Engineer: The site on this Paenibacillus carrier domain-containing protein mixes greasy side chains with acidic ones. How does a helical minibinder cover the first kind while accommodating the second?

The target sequence: MTNTSIDSIYNQVVHVIGKIVKKSPENIVDDHQLIEDLGLDSLLFLDLLAELEAKFGFELSIDDFDPEYFHSVHSTVAFVKDRVQA

The starting binder: HSPEEARKAYKKSLELFAKELIDLSEILLEALEAMEQTEEIKEYIKEAKKLVEEAKKILEEMEATDEVDYEKIMGPLWRALGYILKAIKEAQ

Predicted starting complex, target first:
Amino acid sequence: MTNTSIDSIYNQVVHVIGKIVKKSPENIVDDHQLIEDLGLDSLLFLDLLAELEAKFGFELSIDDFDPEYFHSVHSTVAFVKDRVQA
Amino acid sequence: HSPEEARKAYKKSLELFAKELIDLSEILLEALEAMEQTEEIKEYIKEAKKLVEEAKKILEEMEATDEVDYEKIMGPLWRALGYILKAIKEAQ
């Protein structure tokens, strides 16, 4: 699919999250909280981390394990953007 | 379903998430301790154990009250997981 001038990383992260929590991307919004709104559990969290590493080609370090990064869709997208740019 | 029921369901979800992650962390740490360890791996295990124990105290407090605090419980747990995964990677 063509990459628009709109935030393609956002769309890709939402697709990954949707795959993991079994929700259509259309039903996932920026301020959804991963646990409270999307039903993320601990095993799904490990799957999410692995999928993000594979999809975007980065490796998580100890400092990346901060609850601020993986609290919401918004914070997850921001984290991925920061890692892809670096 | 009432707002109070929704809040209780959220709190229970978070407690279960935390409990499962604590259990997983302890299993992984036990496996790491059974292996021959470098000084670096020993330090990661030490840090992770400290954080898991902190999380267990926080979970106990949460279970004893009506309060829920995502960052308070998940801060230590995620950092513990970071140390555990790093130790596993270094052991390979």

Analyst: We can follow it step by step, comparing each variant with the parent, the best design so far. All structures and binding outcomes here are computed predictions, not measurements.

Engineer: Take binder Glu20 to Ile with Tyr44 to Phe. Glu20 grazes target Asp41 and Ser42, while Tyr44 rests on target Ile62.

Analyst: Predicted binding is sharply reduced, and no reliable pose emerges. Both mutations remove polar groups, but either could be responsible.

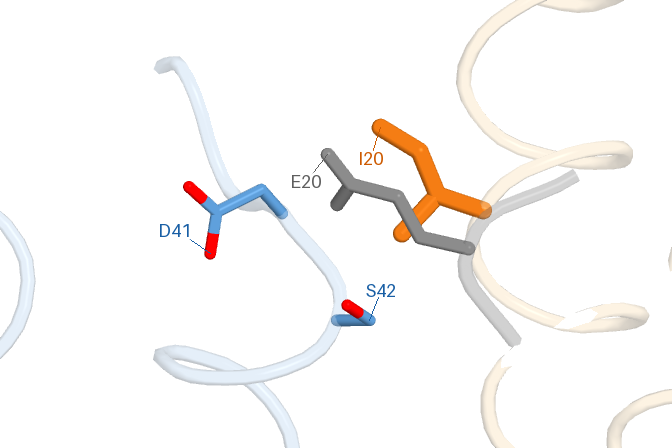
Binder Glu20 to Ile near target Asp41 and Ser42, with the old side chain gray, the new orange and target residues blue. In every panel, a dashed line is a polar contact in that particular model; the discussion ignores those that don't recur across predictions.

Engineer: What about Gly82 to Asn in the binder's third helix? The glycine just brushes target Ile62 and Phe65.

Analyst: The modelled interface deteriorates severely, leaving no dependable placement. Glycine probably lets the helix approach this greasy patch too closely for a larger side chain to fit.

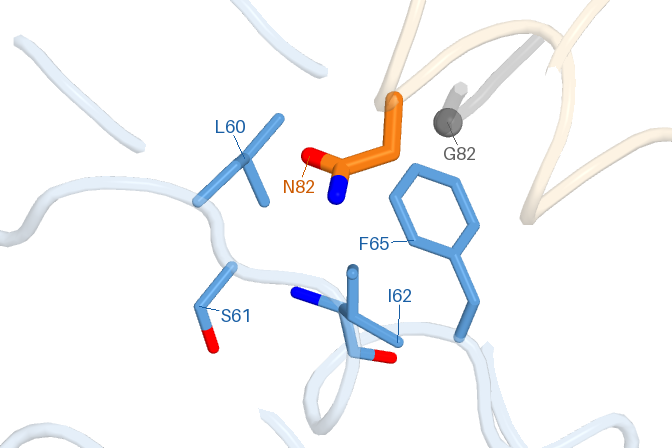
Binder Gly82 to Asn beside target Ile62 and Phe65.

Engineer: And binder Trp78 to Phe with Arg79 to Lys? Trp78 lies against target Phe45, Phe65, Asp66, Pro67 and Phe70; Arg79 skims Phe65.

Analyst: Predicted binding is greatly improved, making this the parent. Phe78 keeps those contacts except Phe70, and Lys79 forms a salt bridge with target Asp63. The smaller ring may fit better, the charge pair may help, or both.

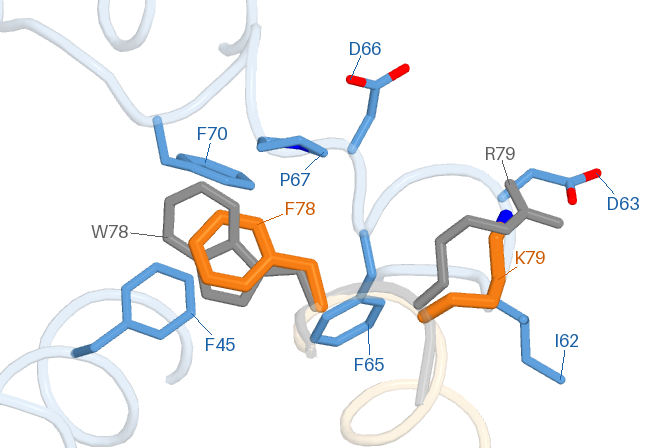
Binder Trp78 to Phe and Arg79 to Lys among target Phe45, Asp63, Phe65 and Pro67.

Engineer: Consider binder Leu24 to Met with Tyr70 to Gln. Leu24 meets target Leu43 and Leu46. Tyr70 packs against target Pro67 and His71 and hydrogen-bonds to Pro67's backbone.

Analyst: The modelled interface deteriorates badly, with no trustworthy pose. Two packing residues change together, so the cause is ambiguous.

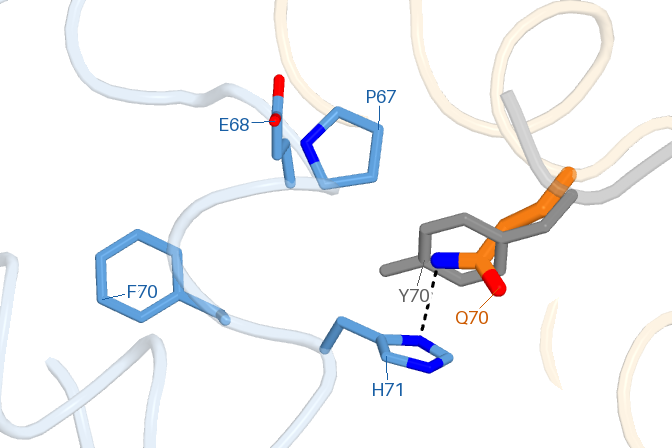
Binder Tyr70 to Gln near target Pro67 and His71.

Engineer: Suppose binder Phe78 goes to Arg and Lys79 to Arg. The ring covers target Phe45, Phe65, Asp66 and Pro67; the lysine pairs with Asp63.

Analyst: Predicted binding is heavily reduced, and the pose becomes uncertain. Arg79 was tolerated in the starting design, so burying a charge at 78 is the likelier problem.

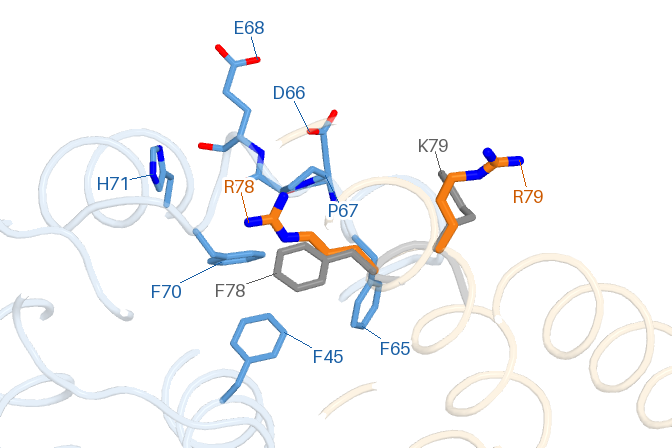
Binder Phe78 to Arg and Lys79 to Arg, overlaid on the parent's pose near target Phe45, Phe65 and Pro67.

Engineer: How about binder Tyr70 to Lys alone, replacing the ring on target Pro67 and His71?

Analyst: That gives a large reduction in predicted binding and no settled pose. A flexible, charged chain probably cannot reproduce tyrosine's flat packing and backbone hydrogen bond.

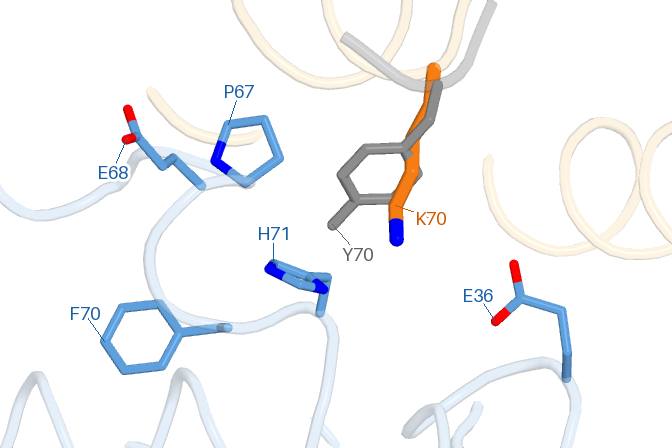
Binder Tyr70 to Lys near target Pro67, Glu68 and His71.

Engineer: What of binder Phe78 to Trp with Tyr83 to Phe? Phe78 sits on the target's Phe45 and Phe65 patch, and Tyr83 on Ile62.

Analyst: The modelled interface deteriorates markedly. Both rings keep their partners, and binder Glu71 even moves away from the like-charged target Glu68, so contacts don't explain it. Tryptophan's bulk or the missing hydroxyl could matter.

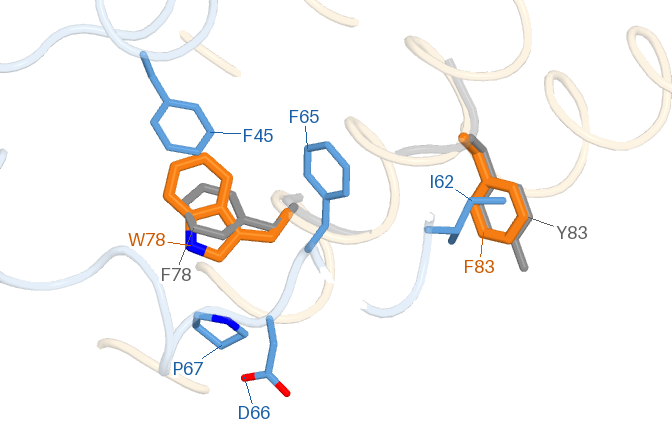
Binder Phe78 to Trp and Tyr83 to Phe beside target Phe45, Ile62 and Phe65.

Engineer: Take binder Ala9 to Lys with Gly82 to Lys. Ala9 has no steady contact, and Gly82 lightly touches target Ile62 and Phe65.

Analyst: Predicted binding is drastically reduced, without a credible pose. Given the asparagine result, crowding at 82 is the likely cause, though Lys9 isn't tested alone.

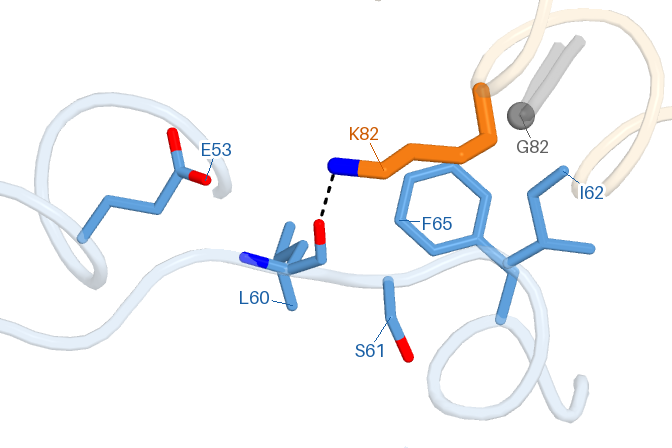
Binder Gly82 to Lys near target Leu60, Ile62 and Phe65.

Engineer: And binder Glu60 to Lys in the second helix, with Thr65 to Ser in a loop? Neither consistently touches the target.

Analyst: Predicted binding is essentially unchanged, and the parent stays. The replacements make no steady contact either, which probably explains it.

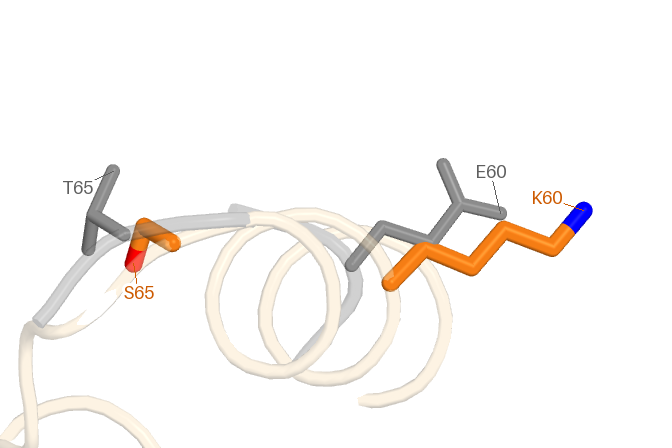
Binder Glu60 to Lys and Thr65 to Ser, with no target residue close enough to draw.

Engineer: What about binder Glu20 to Ile with Lys86 to Arg? Glu20 skirts target Asp41 and Ser42; Lys86 leans on target Ile62.

Analyst: The modelled interface deteriorates. Ile20 packs against Ser42, Arg86 stays on Ile62, and binder Tyr70 gains target Ile35. The added packing doesn't pay off; perhaps isoleucine suits this polar edge poorly, though Arg86 may contribute.

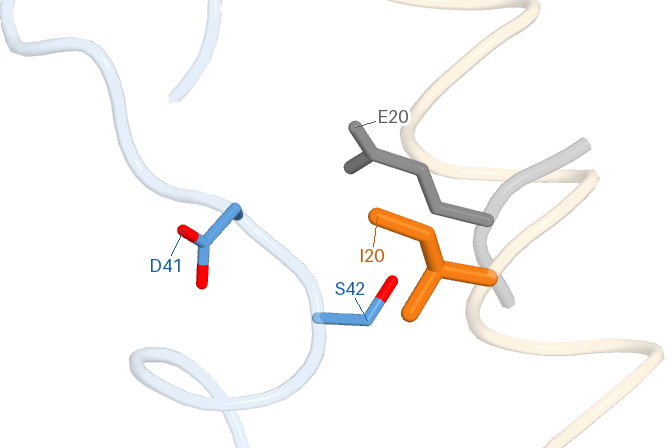
Binder Glu20 to Ile beside target Asp41 and Ser42.

Engineer: Consider binder Phe17 to Tyr with Phe78 to His. Phe17 nestles among target Ile35, Leu40, Asp41, Ser42 and Phe45; Phe78 covers Phe45, Phe65, Asp66 and Pro67.

Analyst: Predicted binding is strongly reduced, and no convincing pose remains. Both mutations bring polar atoms into largely greasy surroundings, where shedding water may be costly.

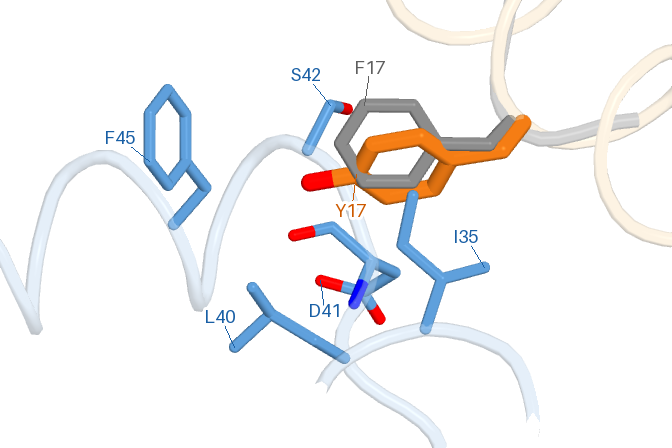
Binder Phe17 to Tyr, overlaid on the parent's pose among target Ile35, Leu40 and Phe45.

Engineer: Suppose binder Leu16 goes to Asp and Lys86 to Glu. Leu16 has no steady target contact, and Lys86 touches target Ile62.

Analyst: The modelled interface improves, and both mutations carry into the new parent. Asp16 stays clear of the target, while Glu86 still meets Ile62, presumably through its carbon stem. These contacts don't explain the gain.

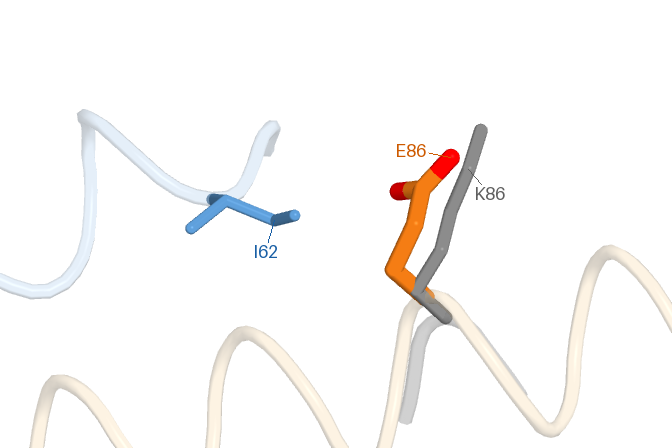
Binder Lys86 to Glu beside target Ile62.

Engineer: How about binder Leu21 to His with Tyr70 to Gln? Leu21 contacts target Ser42; Tyr70 has its packing on Pro67 and His71 and its backbone hydrogen bond.

Analyst: Predicted binding is reduced by a wide margin. His21 keeps Ser42, and binder Glu71 moves away from target Asp66. Gln70 loses Pro67 and only grazes target Ile35 and His71. That echoes the lysine result, although His21 may also hurt.

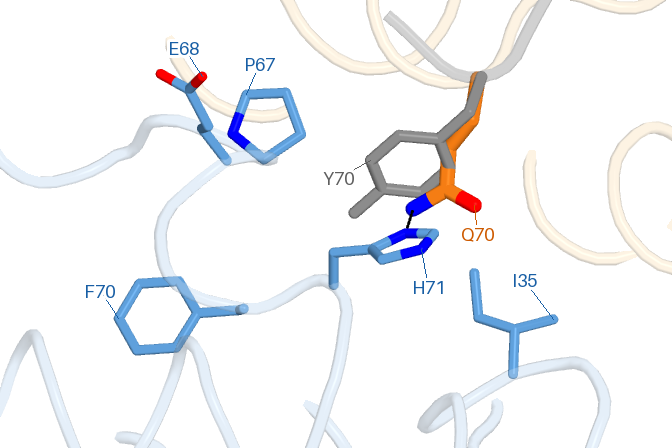
Binder Tyr70 to Gln near target Ile35, Pro67 and His71.

Engineer: And binder Glu20 to Arg with Glu71 to Tyr? Glu20 sits near target Asp41 and hydrogen-bonds to Ser42's backbone. Glu71 lies near target Asp66 and against Glu68.

Analyst: Predicted binding is reduced. Arg20 forms a salt bridge with Asp41, and Tyr71 packs against target Pro67 and Glu68, hydrogen-bonding to Glu68 and His71. However, Glu20's backbone bond disappears and binder Leu24 loses target Leu43, which may outweigh those gains.

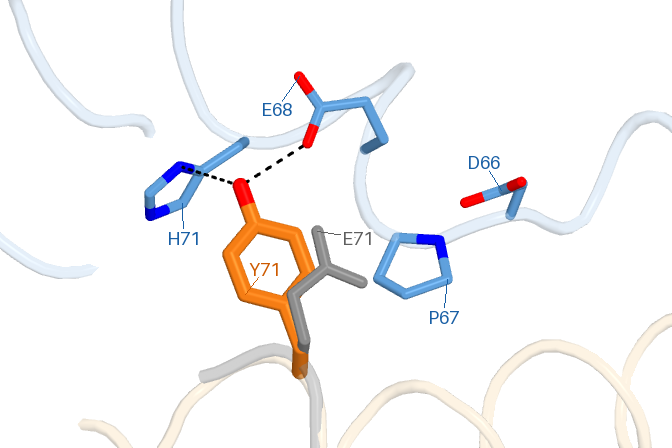
Binder Glu71 to Tyr among target Asp66, Pro67, Glu68 and His71.

Engineer: Take binder Tyr10 to Phe with Phe78 to Tyr. Tyr10 rests on target Glu36, and Phe78 on Phe45, Phe65 and Pro67.

Analyst: The modelled interface deteriorates. Both rings retain their partners, but binder Met74 loses target Pro67. A hydroxyl at 78 may disturb the fit, though the one removed at 10 could also count.

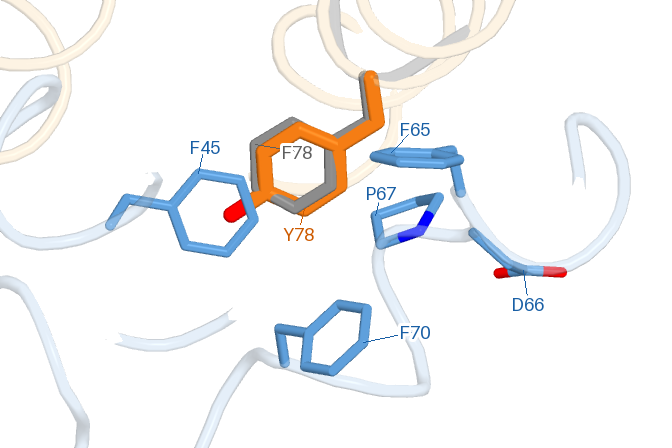
Binder Phe78 to Tyr near target Phe45, Phe65 and Pro67.

Engineer: What about Ala55 to Gly in the binder's second helix, with no steady target contact?

Analyst: Predicted binding is improved, so this becomes the parent. Gly55 makes no steady contact either. Binder Glu71 moves away from target Asp66, and Lys79 loses its salt bridge to Asp63. Glycine usually loosens helices, so a small shift is conceivable, but the cause is unclear.

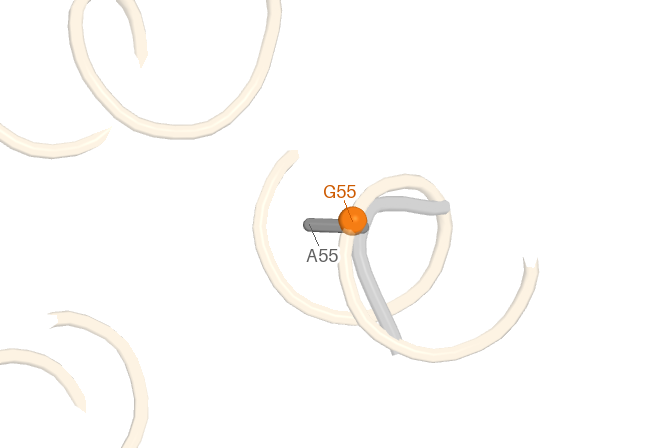
Binder Ala55 to Gly, with no target residue close enough to draw.

Engineer: Which design comes out best overall?

Analyst: That one, carrying Asp16, Gly55, Phe78, Lys79 and Glu86. Its modelled interface is confident, and predicted binding is much improved over the start.

Its sequence: HSPEEARKAYKKSLEDFAKELIDLSEILLEALEAMEQTEEIKEYIKEAKKLVEEGKKILEEMEATDEVDYEKIMGPLFKALGYILEAIKEAQ

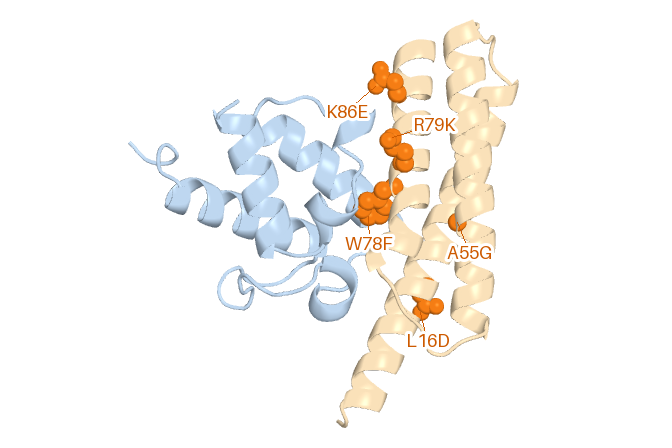
The final complex, with the target pale blue, the binder pale orange and side chains differing from the start as orange spheres.

Engineer: So what does this target want from a binder?

Analyst: The predictions favor nonpolar side chains over the target's Phe45, Phe65 and Pro67, with phenylalanine at binder position 78. Binder Phe17 covers target Ile35, Leu40 and Phe45, supported by leucines at 24, 81 and 85, while binder Tyr44 and Tyr83 meet target Ile62. The clearest single-mutation evidence favors tyrosine at 70, for packing and a backbone hydrogen bond, and glycine at 82, for close approach.

At the rim, binder Glu20 hydrogen-bonds to target Ser42, and binder Lys89 pairs with target Glu59. The predictions argue against bulk at 82, losing the ring at 70 and, less directly, polar or larger side chains at 78. Nor do they reward every charge pair: the best design tolerates nearby like charges and does without the Asp63 salt bridge.